# A minibinder at the loops and strands of a TfoX-domain protein

A methionine on a target loop lay at the centre of this binding site, where it met both a loop and a helix of a 92-residue minibinder. The target was a TfoX N-terminal domain-containing protein from Reichenbachiella.

Target sequence: MAYDQHLADRIAQELQAQGINAEAKRLMGGLCFVLNEKMCVGTSIDKASNKPKLIARIGARAVDTALADKNCLPFQPAGRVMRDFISVLDEGIDSDEGLSHWIRLSVDFNHKLDEKKT

Starting binder: HINYAKLGVAELLAEMEKEDSKFMSGQLDEIKRIAEKYKDNKDLQKLIADALTEILTAFEKVPEDDDDGEMNFLLDITEKHEKIFDAAEALQ

A model of the two together, with the target as the first chain:
């Protein structure tokens, strides 16, 4: 298993606290939460550090800002950087406030994408 | 042009190695371990070959400019890998 169940539980609890019903699906040994048929947020083990990390779809503008943070890295699961996505290392999600911040950004962006569909 | 349906597990694993599989590196290593551990189990070898064929065929269709398409591809190939792990676990 290539994700930390404790962090996965923290993510699920935060989504539930925000009133969000998301479907958990496995993603390449990690776990992702799908909202409105699109990945919202997920988690896996960071290979370099062997610690949990968060994968958040926050949109390209928020990604540009987030990349100034030393705890954030581009997300490139197939060797291509995915513009809307950021990887947040364990140090950036260690606190509940840090985790809640990234999840809120992810949920907000997911809702924006869903509004454009309609 | 490669007809993946004609390849055995060892050949299919070699084709998987040619793809950039860094996002799948842990999964591919585990599939190799399972294939070797159960090399005499014909049913499992066929299941592995069928799953790898589906994955390699799906790689030919990866959307390049569509983040949603790429995420759907990754979710789909994850499901195919999990079939192998589930079958191996049932043998324990």

That methionine, target M28, contacted binder F23, L74, I77 and T78. Along the binder's fourth helix, M71 occupied a hydrophobic patch, while D68, E70 and E82 paired with basic target residues.

All structures were computed, and every effect reflects a prediction model's assessment of the interface, not a measurement. Each step was compared with the working design, the best variant up to that point.

## 1. S25W and M71Y

Predicted binding was essentially unchanged by S25W and M71Y, and neither was kept. In helix 2, W25 gained contact with target L27, M28 and F75. Y71 stayed against target L27 and M39 but exchanged M82 and F85 for C32, so gains and losses may have cancelled.

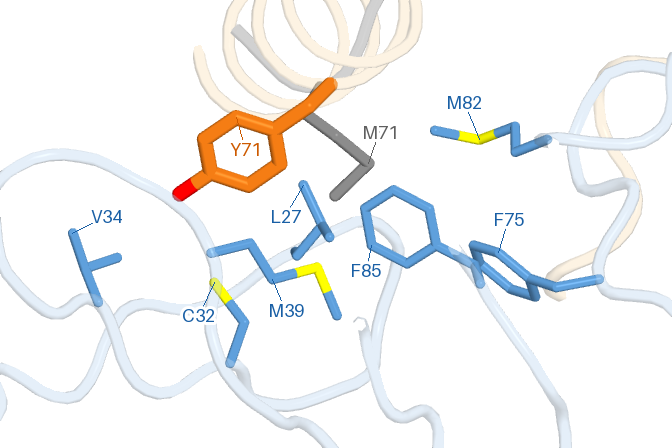
M71Y near target L27, C32, M39, M82 and F85, with the old side chain gray, the new one orange and target residues blue. Throughout, dashed lines are the polar contacts of just the one model drawn; the text counts only contacts that most of the models share.

## 2. D67M and T78I

The modelled interface deteriorated with D67M and T78I, both in helix 4, and the starting design remained. D67 had rested against target M82 and F85, while T78 had hydrogen-bonded to the target M28 backbone. Isoleucine lacks threonine's hydroxyl, but the variant could not be placed reliably, leaving the cause uncertain.

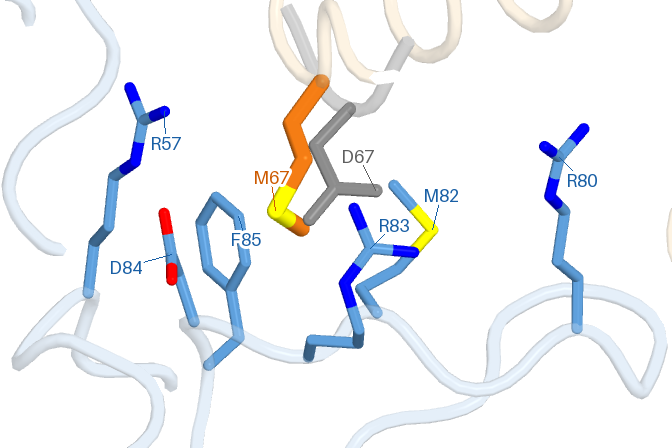
D67M with target M82, R83, D84 and F85.

## 3. S25E and E82G

S25E with E82G left predicted affinity about level and was set aside. E25 only grazed target A2 and K47. Glycine removed the salt bridge from binder E82 to target R26, which appeared dispensable in this setting.

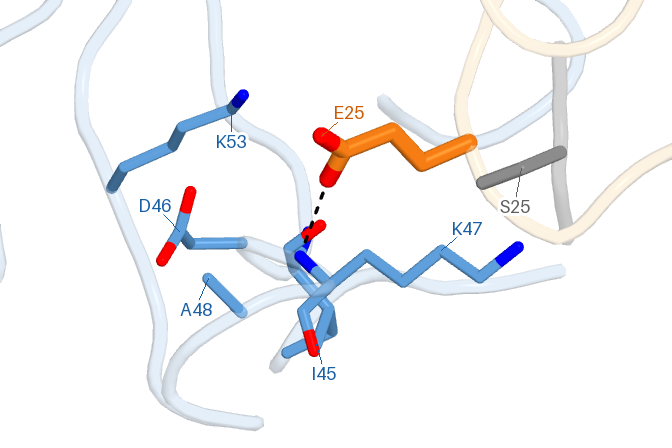
S25E near target D46, K47 and K53, with the old binder laid onto the new pose.

## 4. F73W and I77A

With F73W and I77A, predicted binding became far stronger, and this variant became the working design. In helix 4, W73 reached target A78, whereas phenylalanine had made no lasting contact, and A77 largely withdrew from target M28. Binder F23 also gained packing against target L27, I55 and F75. Enlarging one side chain while trimming its neighbour may have improved the fit, although their contributions were not separated.

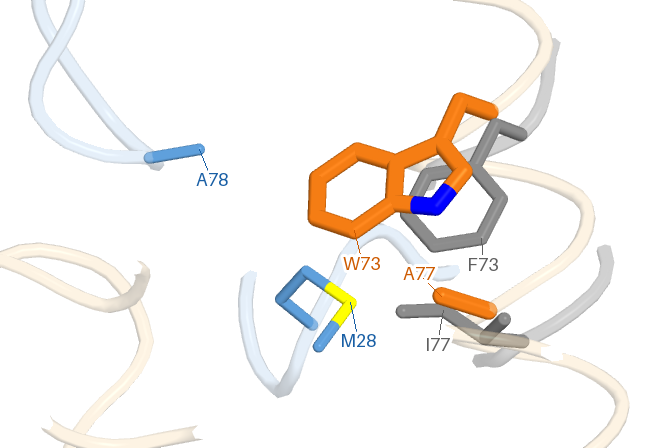
I77A and F73W with target M28 and A78.

## 5. L44I and D65G

L44I and D65G made little difference to the modelled interface and were not retained. Binder position 44, in helix 3, had no persistent target contact in either form. Glycine at loop position 65 gave up a salt bridge to target R83 without evident cost.

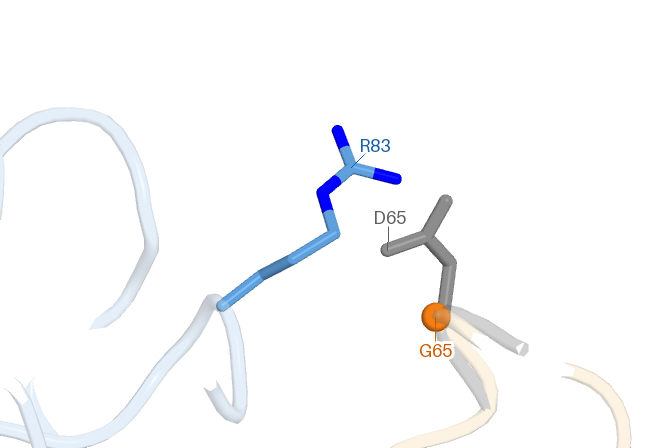
D65G beside target R83.

## 6. K22D and Q27Y

Predicted affinity held steady after K22D and Q27Y, so the working design stood. Loop residue D22 formed a salt bridge with target K53 and a hydrogen bond to the K47 backbone, perhaps offset by repulsion from target D46. In helix 2, Y27 lay against target M28 and G29, as glutamine had.

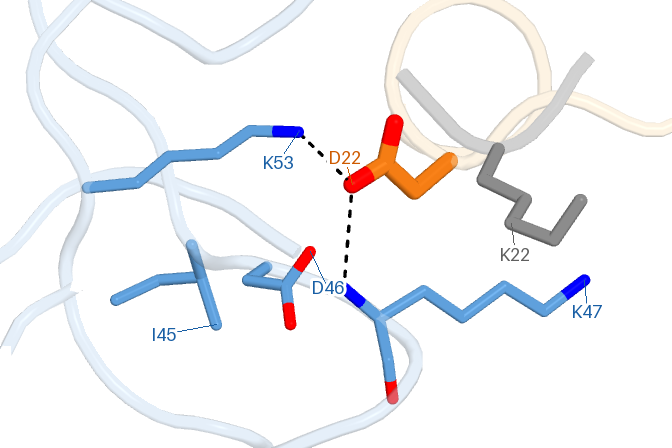
K22D among target I45, D46, K47 and K53.

## 7. F59V and M71F

F59V and M71F made predicted binding far weaker and were discarded. In helix 3, valine lost the ring's packing against target A78 and R80, although its backbone bonded to R80. F71 exchanged target M82 and F85 for C32 and V34. Tyrosine had been tolerated with a similar shift in step 1, making F59V the likelier cause.

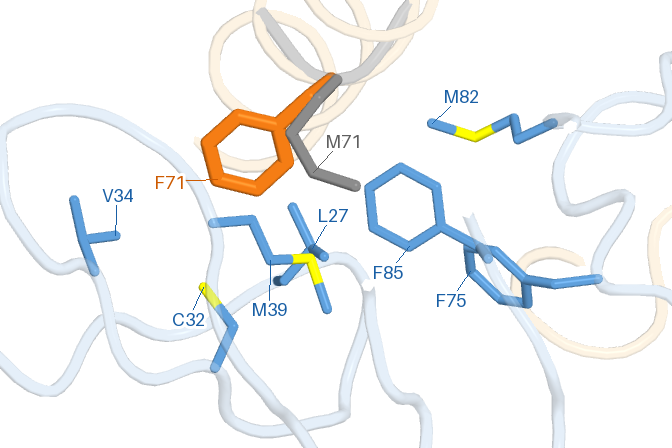
M71F among target L27, C32, V34, M39, M82 and F85.

## 8. D68R and E82Y

A large decrease in predicted affinity ruled out D68R with E82Y. Binder D68 had paired with target K38 and R57, and E82 with target R26. Arginine would plausibly be repelled where aspartate had been attracted, but no dependable model of the complex emerged to show this.

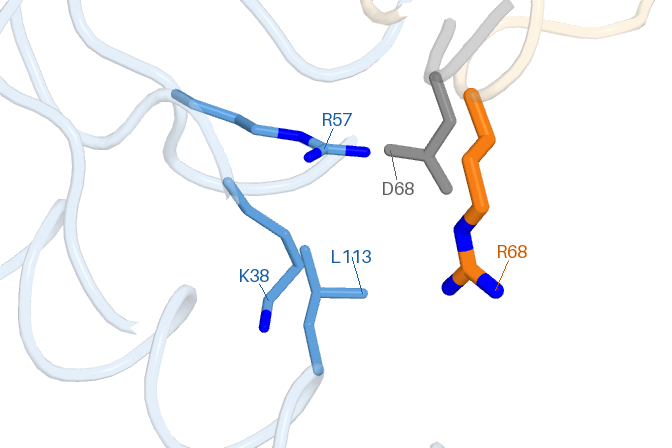
D68R with target K38, R57 and L113.

## 9. V62Y and E82W

Under V62Y and E82W the modelled interface deteriorated sharply, and both were dropped. Loop residue V62 had bonded through its backbone to target R80, and E82 had paired with target R26. The new binding geometry was uncertain. Since glycine had been tolerated at 82, added bulk at either position may have mattered more than the lost charge.

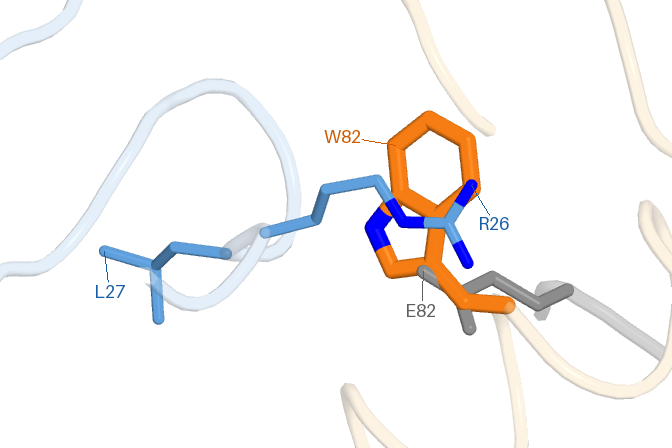
E82W with target R26 and L27.

## 10. D67S and E70Y

Predicted binding was much weaker with D67S and E70Y, which were rejected. Binder D67 had packed along target residues 82–85 and hydrogen-bonded to the backbone of R83 and D84, whereas serine made only glancing contacts. Y70 replaced a salt bridge to target R80 with packing. Binder F23 also lost the contacts gained in step 4, suggesting a wider shift.

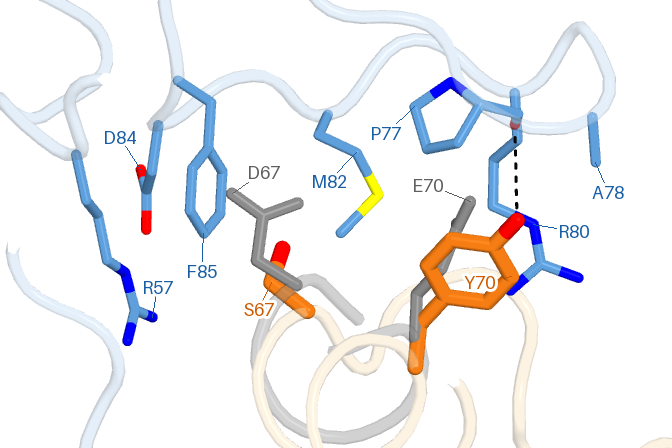
D67S and E70Y with target P77, R80, M82, D84 and F85.

## 11. D40N and E70M

D40N and E70M produced no clear change in predicted affinity and were not adopted. Binder loop position 40 remained out of contact. M70 lost the salt bridge but lay against target P77, R80 and M82, as tyrosine had. This tolerance pointed toward D67S in step 10, without excluding tyrosine's bulk.

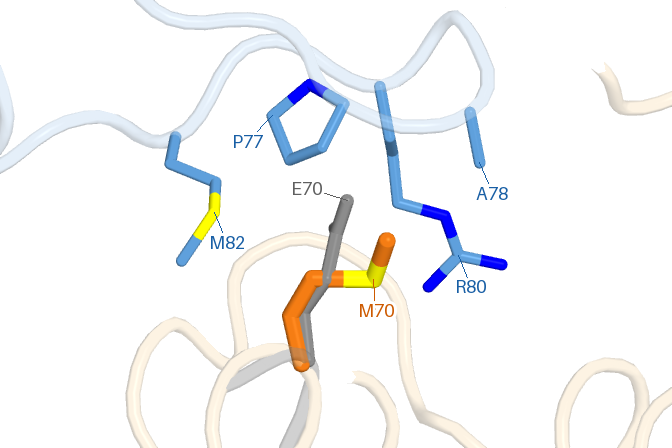
E70M with target P77, A78, R80 and M82.

## 12. S21P and D65Y

The loop mutations S21P and D65Y greatly decreased predicted affinity and were abandoned. S21 had brushed target residues 76–79, but proline skimmed only P77. Y65 lost the salt bridge to target R83, and binder F23 again left target L27, I55 and F75. That bridge had been expendable in step 5, so proline's restricted backbone or tyrosine's size seemed more likely responsible.

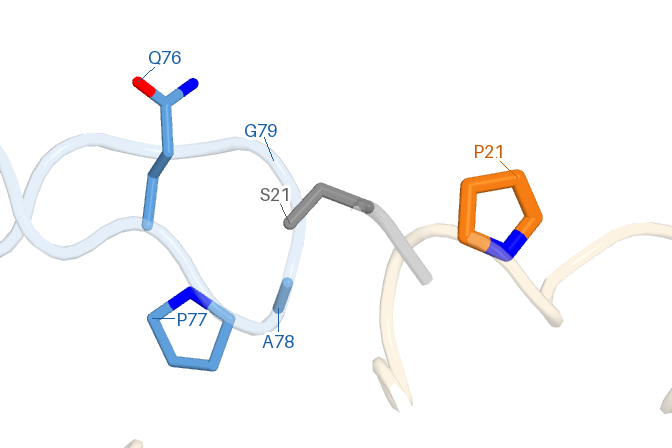
S21P beside target Q76, P77, A78 and G79.

## 13. K22Q and H81F

The modelled interface improved with K22Q and H81F, and both entered the working design. Q22 settled against target K47, which lysine had scarcely reached, possibly because charge repulsion was relieved. In helix 4, F81 kept histidine's contact with target M28 while offering it a more hydrophobic ring. Either mutation could have supplied the gain.

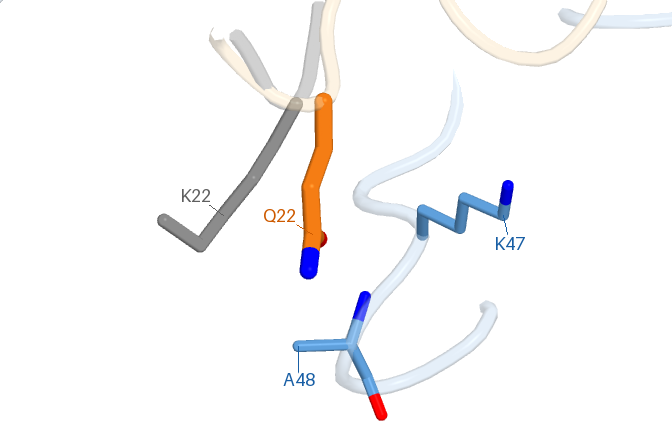
K22Q beside target K47 and A48.

## 14. Q27E and N41H

After Q27E and N41H, predicted binding was much the same, and neither was carried forward. E27 stayed against target M28 and added a hydrogen bond to the G29 backbone, without apparent benefit. Binder loop position 41 made no lasting contact before or after.

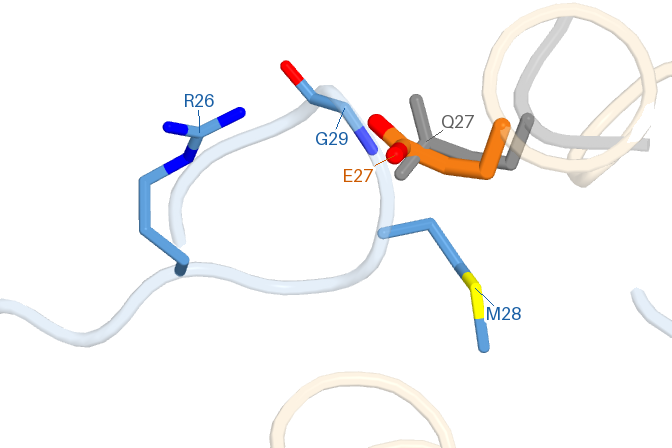
Q27E with target R26, M28 and G29.

## 15. E19I and D65G

Predicted affinity increased with E19I and D65G, and both were kept. In helix 1, I19 preserved a backbone-to-backbone hydrogen bond with target G79. Binder S21 traded its bond to the target Q76 backbone for a main-chain pairing with P77, while G65 merely grazed target R83. D65G had shown no benefit in step 5, which tentatively favored E19I, perhaps acting through local backbone geometry.

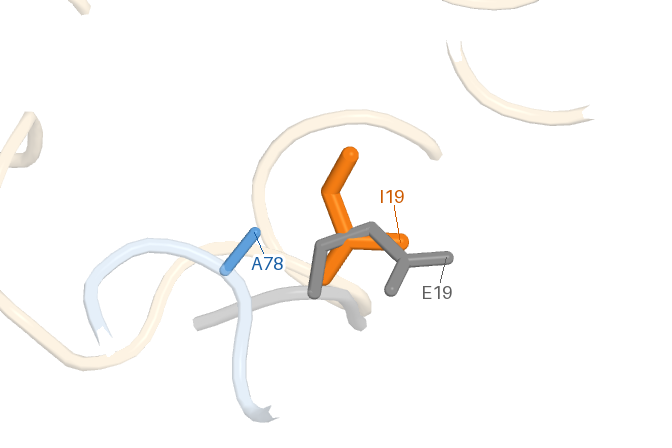
E19I near target A78.

## 16. V62A and D67L

V62A and D67L caused a marked deterioration of the modelled interface, so the working design was unchanged. Leucine still packed against the target but could not hydrogen-bond to its R83 and D84 backbone. A62 lost the backbone bond to target R80, and the main-chain pairings of binder I19 and S21 disappeared. Hydrophobic contact apparently could not replace this polar network.

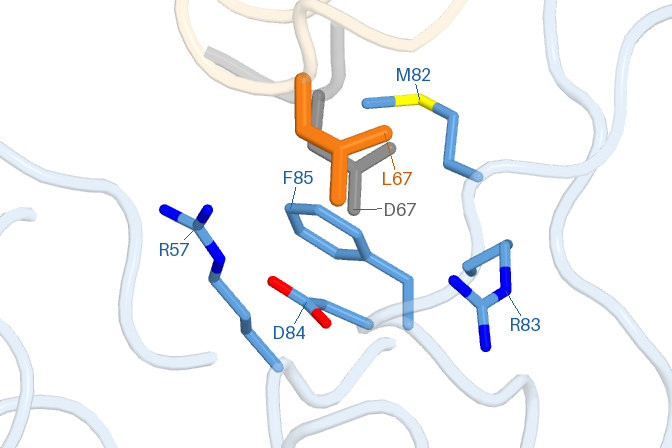
D67L with target M82, R83, D84 and F85.

## 17. E64Q and D67W

Far weaker predicted binding followed E64Q and D67W, and neither was retained. Loop residue Q64 lay against target R80, as glutamate had. W67 lost aspartate's hydrogen bonds and its contact with target F85, and binder S21 lost its bond to target P77. Position 67 was therefore the more plausible source of the decline.

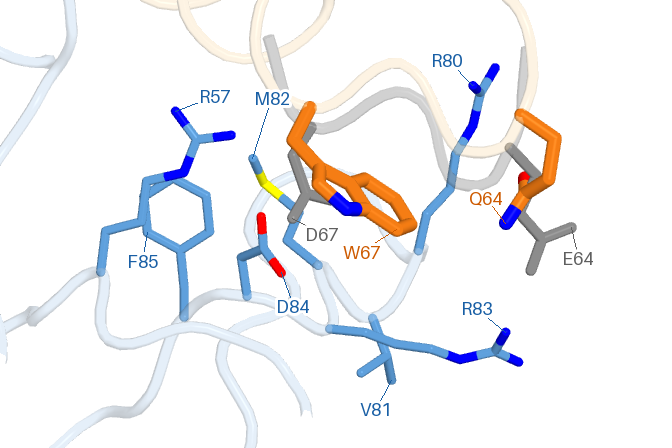
D67W and E64Q with target R80, M82, R83, D84 and F85.

## 18. A77Q and E82A

A77Q and E82A decreased predicted affinity steeply and were rejected. Q77 found no stable partner, and A82 surrendered the target R26 salt bridge to binder D86. The main-chain pairings of binder I19 and S21 were lost, as was F23's contact with target L27. Given the earlier tolerance of E82G, the larger residue at 77 may have disturbed the fit.

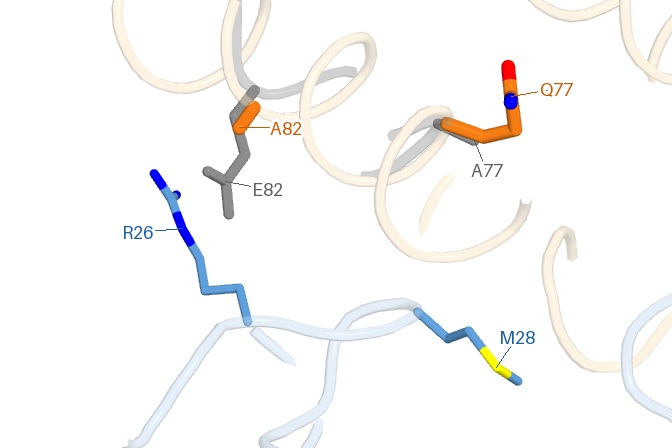
E82A and A77Q with target R26 and M28.

## The resulting design

The best design came from step 15 and carried E19I, K22Q, D65G, F73W, I77A and H81F. Its predicted binding was far stronger than that of the start, and its interface was modelled with confidence.

Final sequence: HINYAKLGVAELLAEMEKIDSQFMSGQLDEIKRIAEKYKDNKDLQKLIADALTEILTAFEKVPEGDDDGEMNWLLDATEKFEKIFDAAEALQ

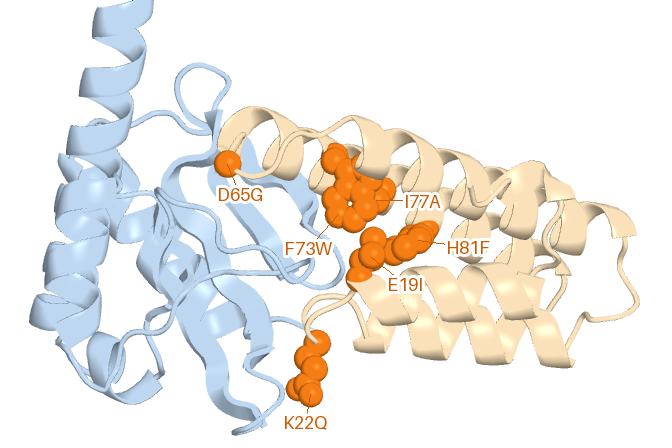
The whole final complex, with the target pale blue, the binder pale orange and side chains that differ from the start as orange spheres.

## What the target wanted from a binder

The predictions favored a hydrophobic centre, with binder F23, M24, M71, L75 and F81 around target L27 and M28, and aromatic F59 and W73 against target A78. Tryptophan at 73 did well together with a small residue at 77, as did neutral Q22, beside target K47, together with F81.

Around that centre, they favored hydrogen bonds to the target backbone from binder positions 19, 21, 67 and 78. Aspartate at 67 was the most consistent preference despite nearby target D84, although it was never replaced alone. Binder D68 suited target K38 and R57, whereas the salt bridges from binder positions 65, 70 and 82 could each be lost in some setting.

The predictions argued against replacing D67 and, less certainly, against a positive charge at 68, a smaller residue at 59, proline at 21, or added bulk at 77 and 82.